Substitutions in a minibinder against a Shewanella DUF4402 domain-containing protein

A tyrosine flanked by two glutamines marked the binding site on the target, a DUF4402 domain-containing protein from Shewanella. It lay near one end of a long strand, with which the second strand of an 86-residue minibinder paired through backbone hydrogen bonds. All structures and effects on binding described here were computed, and none was measured.

Target sequence: MLTTFILASVIGQTSFNLVVPLQIAETQSINLGDIANLASARCRVVLNLRSGDACVESEWGPGVIHISGAADESVMIHLSPVYAGDISFIPLLSNGTQSDKYLVQDGGLDISIGGELILQKPLTLTQYQISYMVEVNYQ

Starting binder sequence: GVRRYERELDGAPRVVETDPDGRRARHRAPVNISNPDAGGLRVEVEPLDPSDPNSSLYRVVIEADDDVSEEEVEAAFEEAREEAAQ

Each design was made from and compared with the reference, the best binder up to that point, which was initially the starting sequence. Substitutions always refer to the binder.

In the N35T, A80I and A84L variant, the binder's predicted hold on the target was stronger. In the loop after the second strand, T35 gave up the asparagine's hydrogen bond to target N37 but gained packing against target I35. On the helix, where neither alanine had made steady contact, I80 reached target L125 and L84 grazed target Q129. Added nonpolar contact may explain the gain, although no substitution was tested alone. All three were carried into the new reference.

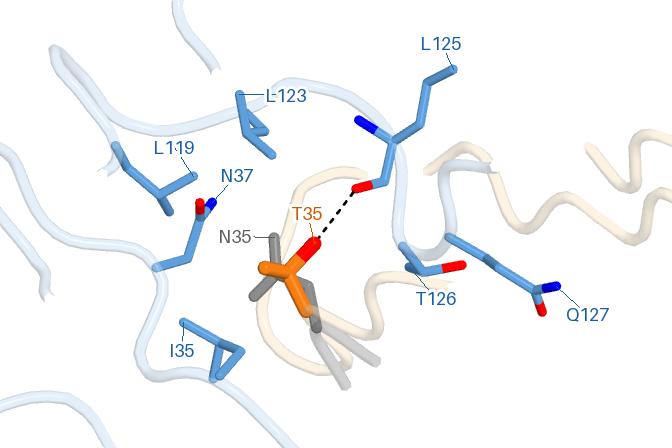
N35T is shown with the old side chain in gray, the new one in orange, and target residues including I35, N37, L125 and T126 in blue. Throughout, dashed lines are the polar contacts of just the one model drawn; only those that persist from model to model count as bonds in the text.

When the binder took on H27N, P30V and R42M, the predicted result was essentially no change in binding. In the second strand, N27 kept the histidine's contacts with target I24 and V134 and added a hydrogen bond to the I24 backbone. V30 stayed against target Q129 and formed backbone hydrogen bonds with target E26 and I30. In the third strand, M42 only brushed target T126, against which the arginine had rested. The added bonds brought no evident net benefit, and the reference was retained.

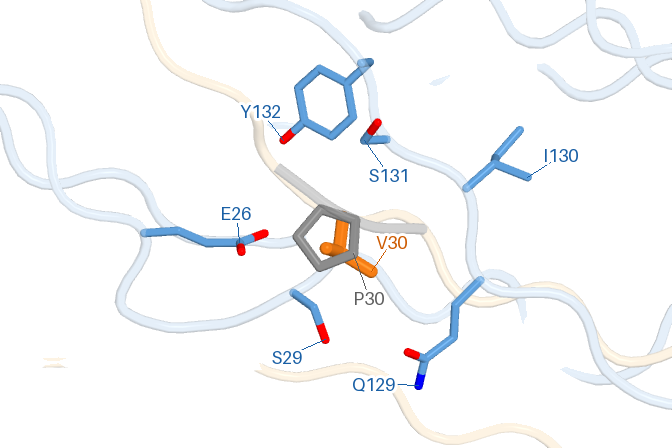
P30V is shown with target E26, S29, Q129 and S131.

When R26L, A29S and P36I were applied, the modelled association with the target weakened. L26 added target M133 to the arginine's contact with E135, and loop residue I36 added target V56 to the proline's contact with D34. S29 lay against target Y132 as the alanine had. Nearby, binder T35 lost its packing on target I35. Placing a hydroxyl against an aromatic ring or removing a loop-stiffening proline could have been costly, but the contacts did not settle the cause. None was kept.

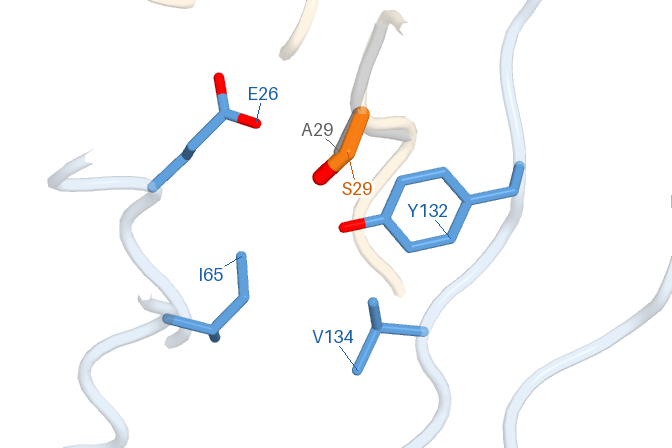
A29S is shown with target E26, I65, Y132 and V134.

Predicted binding with A29L, D37I and E79L worsened. L29 reached beyond target Y132 to E26 and V134. Loop residue I37 exchanged the aspartate's hydrogen bond to the target N37 backbone for contact with target T126, while helix residue L79 met target Y128 as the glutamate had. The lost bond or crowding beside the paired strands may have outweighed the extra packing, and the reference stood.

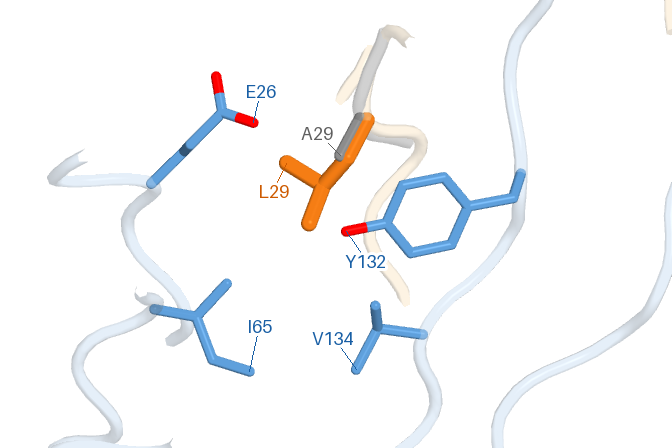
A29L is shown with target E26, I65, Y132 and V134.

In the T18V, G22Y and P36K variant, the computed hold on the target was far weaker. In the reference, binder T18 and G22 had both hydrogen-bonded to the target L22 backbone, and P36 had rested on target D34. The variant could not be placed reliably, so its contacts were unknown. Valine lacks threonine's hydroxyl and tyrosine cannot easily adopt some loop shapes open to glycine, but either explanation remained conjecture. The design was set aside.

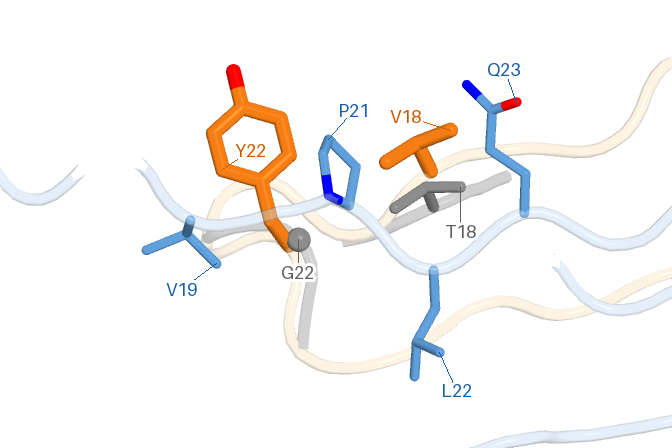
G22Y and T18V are shown with target V19, P21, L22 and Q23.

Giving the binder D21E, R26N and P30L resulted in little or no change in predicted binding. E21 remained at the margin of target V19, and N26 still lay against target E135, suggesting that a positive charge was dispensable there. L30 added contact with target S131 and, like valine before it, formed backbone hydrogen bonds with target E26 and I30. Replacing proline frees a backbone amide, but again no net advantage followed, and the reference was kept.

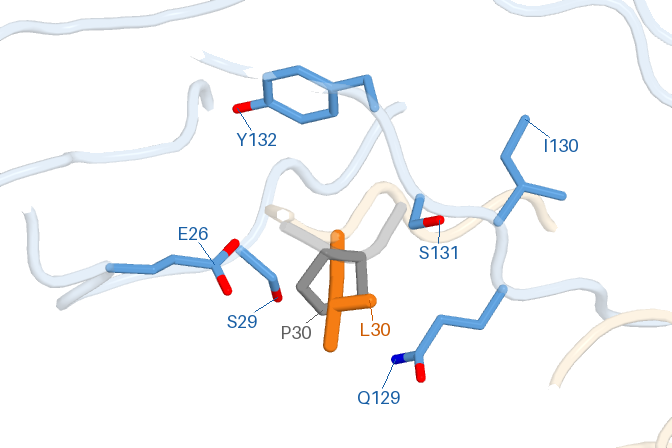
P30L is shown with target E26, S29, Q129 and S131.

When V16A and E83L were applied, the modelled association strengthened greatly. Loop residue A16 settled against target I24, whereas the valine had contacted target M133. On the helix, L83 packed against target Y128 as the glutamate had, and neighboring binder L84 now sat firmly on target Q129. Leucine plausibly suited the aromatic surface better than a carboxylate, and alanine may have allowed a closer fit, but their contributions were not separated. This design became the reference.

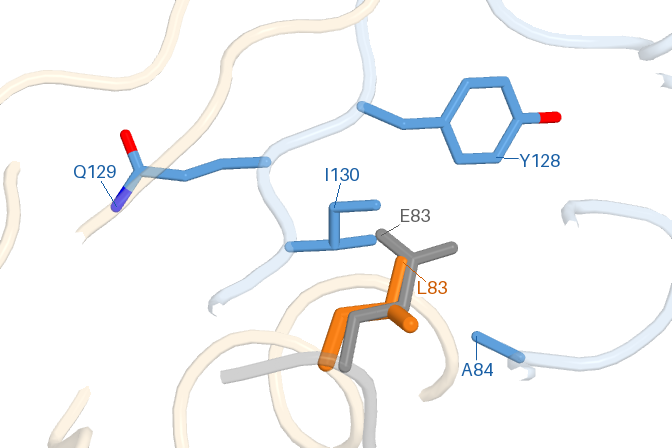
E83L is shown with target A84, Y128, Q129 and I130.

Predicted binding with I33Y and Y58R worsened sharply. Binder I33 had pointed from the second strand into a hydrophobic patch of target L117, Y128 and I130. Y33 also reached target L32, I35 and L123, but binder L41 and V43 lost their packing on target L125 and Q127, respectively. In the fourth strand, R58 lost the tyrosine's faint contact with target Q129. A bulky, polar-tipped ring at position 33 may have displaced its neighbors. Neither substitution was retained.

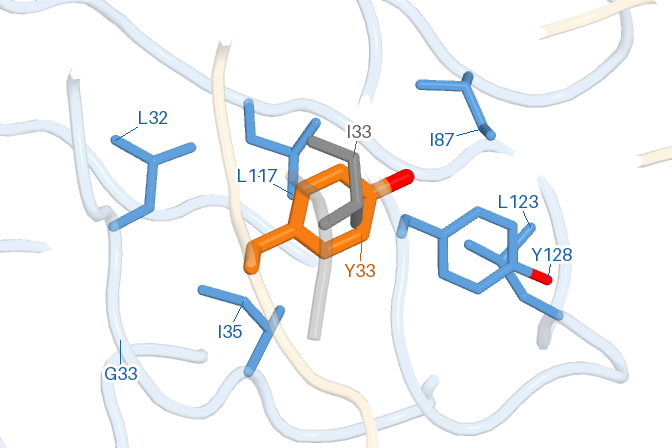
I33Y is shown with target L32, I35, L117, L123 and Y128.

In the A25F and L83F variant, the predicted hold was weaker. F25 added target Q23 to the alanine's contacts with L22 and I24, and F83 spread from target Y128 onto A84, I87 and I130. However, binder A16 left target I24, binder T18 lost its bond to target L22, and binder R24 lost its salt bridge with target E135. The rings seemed to be accommodated at the expense of existing interactions, and the reference stood.

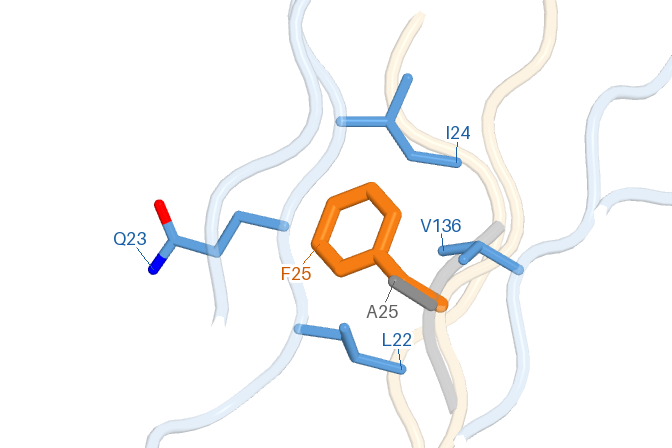
A25F is shown with target L22, Q23, I24 and V136.

When the binder took on R24K, A38K and L84Y, the result was a large predicted loss of binding. K24 preserved the salt bridge with target E135 but not the arginine's packing against it. K38 made no lasting contact, where alanine had fitted against target L125 and T126, and nearby binder T35 and P36 also lost packing. Y84 stayed on target Q129 and added a bond to its backbone. Loosening of the loop by a long, charged side chain was one plausible cause. The design was dropped.

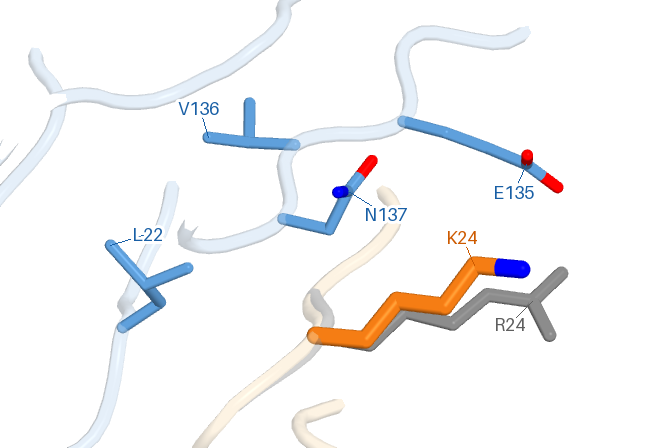
R24K is shown with target L22, E135, V136 and N137.

When S34V and V45T were applied, the modelled association strengthened. V34 lost the serine's hydrogen bond to target D34 but kept its backbone pairing with target I35. In the third strand, T45 only skimmed target Q127 and Q129, whereas the valine had packed on Q129, and binder N32 gained hydrogen bonds to both glutamines. Valine's preference for strands or threonine's polarity beside these amides might have helped. Both substitutions entered the reference.

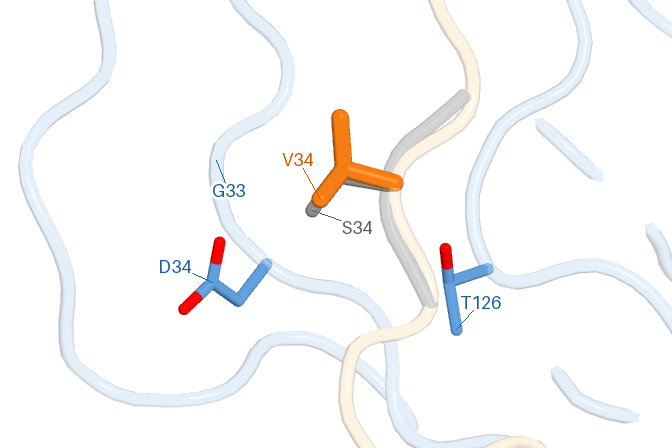
S34V is shown with target G33, D34 and T126.

Computed binding with A16Y and R28L worsened markedly. Despite its size, Y16 made only glancing contact with target I24, against which alanine had fitted. L28 kept the arginine's contact with target S131 and added M133, while binder V43 lost target Q127. A lack of room at position 16 was a reasonable but unproven explanation, and the reference was retained.

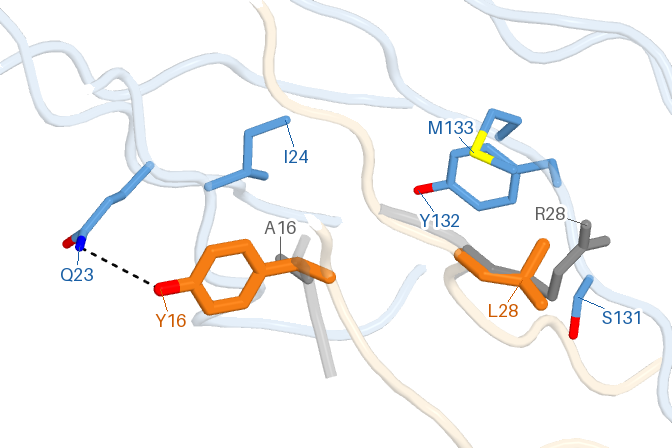
R28L and A16Y are shown with target Q23, I24, S131 and M133.

In the R28P and N32Q variant, the predicted hold was about the same. P28 lay against target M133 instead of S131, and Q32 preserved the asparagine's hydrogen bonds to target Q127 and Q129. Either amide therefore appeared adequate at position 32. Proline often disrupts strands, but position 28 had made no backbone hydrogen bond to the target, which may explain the tolerance. The reference did not change.

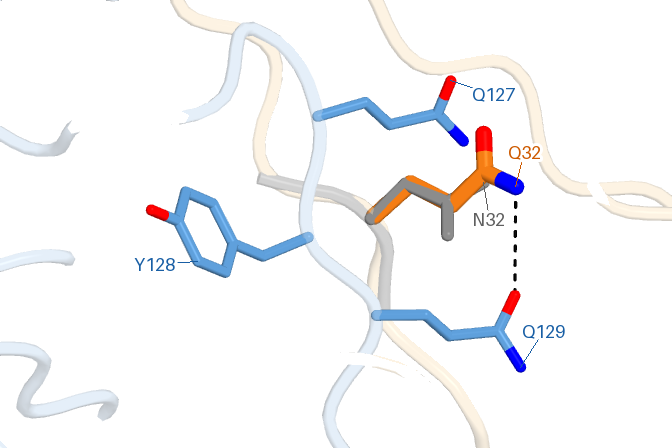
N32Q is shown with target Q127, Y128 and Q129.

Giving the binder A29Q and L83Q resulted in a predicted loss of binding. Q29, like leucine earlier, extended beyond target Y132 to E26 and V134. Q83 remained on target Y128 and bonded to the target Q129 backbone, while binder N32 lost its bond to target Q127. Burying polar amides against these largely nonpolar surfaces may have cost more than the new contacts returned. Neither was kept.

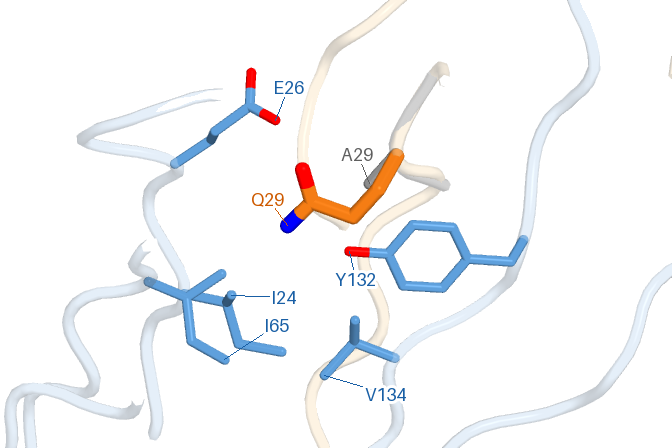
A29Q is shown with target E26, I65, Y132 and V134.

When G22V, A25W and L41R were applied, the modelled association weakened greatly. The binder shifted along the target strand, so that W25 paired with target V134 where alanine had paired with V136, and binder R23 moved from target Y138 to V136. V22 touched target E135 instead of bonding to L22, and R41 stayed against target L125 but lost the leucine's backbone bond to T126. Added bulk near target L22 may have pushed the strands out of register. The design was set aside.

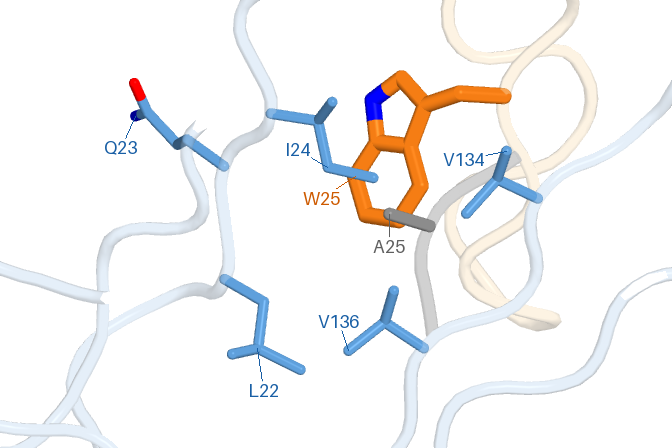
A25W is shown with target L22, I24, V134 and V136, with the old binder laid onto the new pose.

Predicted binding with A16K and I33V worsened substantially. K16 only brushed target I24 and A25, losing the alanine's close fit. V33 retained the isoleucine's contacts with target L117, Y128 and I130, but binder N32 lost its bond to target Q127, and binder V43 and L84 lost their packing on target Q127 and Q129, respectively. Either excess length at position 16 or a less completely filled patch at position 33 could have been responsible. The reference stood.

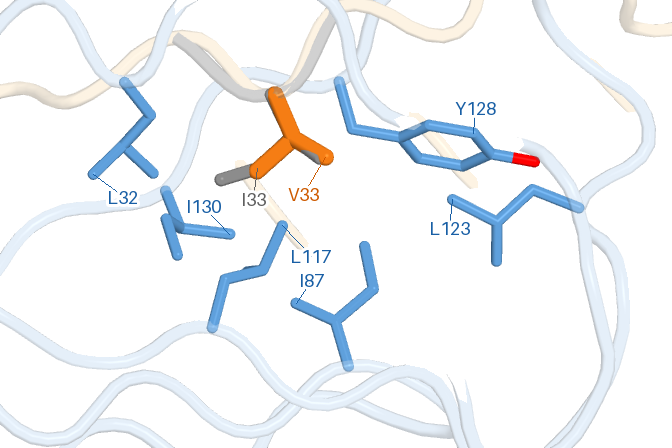
I33V is shown with target L32, I87, L117, Y128 and I130.

The best design overall carried V16A, S34V, N35T, V45T, A80I, E83L and A84L. It was predicted to bind far better than the starting binder, and its interface was modelled with confidence.

Final binder sequence: GVRRYERELDGAPRVAETDPDGRRARHRAPVNIVTPDAGGLRVETEPLDPSDPNSSLYRVVIEADDDVSEEEVEAAFEEIRELLAQ

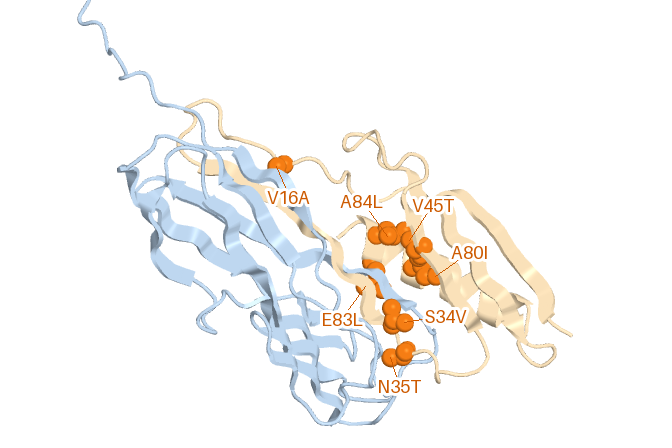
The whole final complex is shown with the target in pale blue, the binder in pale orange and the side chains that differ from the start as orange spheres.

Taken together, the predictions favored a binder whose residues 23 to 35 paired in register with target Y138 to T126. Binder V31 and I33 supplied branched hydrophobic side chains around target I130, R24 formed a salt bridge with target E135, and an amide at position 32 engaged target Q127 and Q129. Beside this strand, the favored designs placed aliphatic residues at binder positions 41, 43 and 80 against target L125, and leucines at 83 and 84 against target Y128 and Q129. They also carried valine at 34 and threonine at 35 and 45, while positions 26, 27, 28 and 30 each tolerated at least one replacement.

Because substitutions always came in groups, preferences at single positions remained inferences. With that limit, the predictions favored alanine at binder positions 16, 25, 29 and 38, glycine at 22 and proline at 36. They disfavored designs that enlarged those residues, replaced I33 with tyrosine or valine, or put a charged, polar or aromatic side chain at 83, even when the new side chain touched more of the target.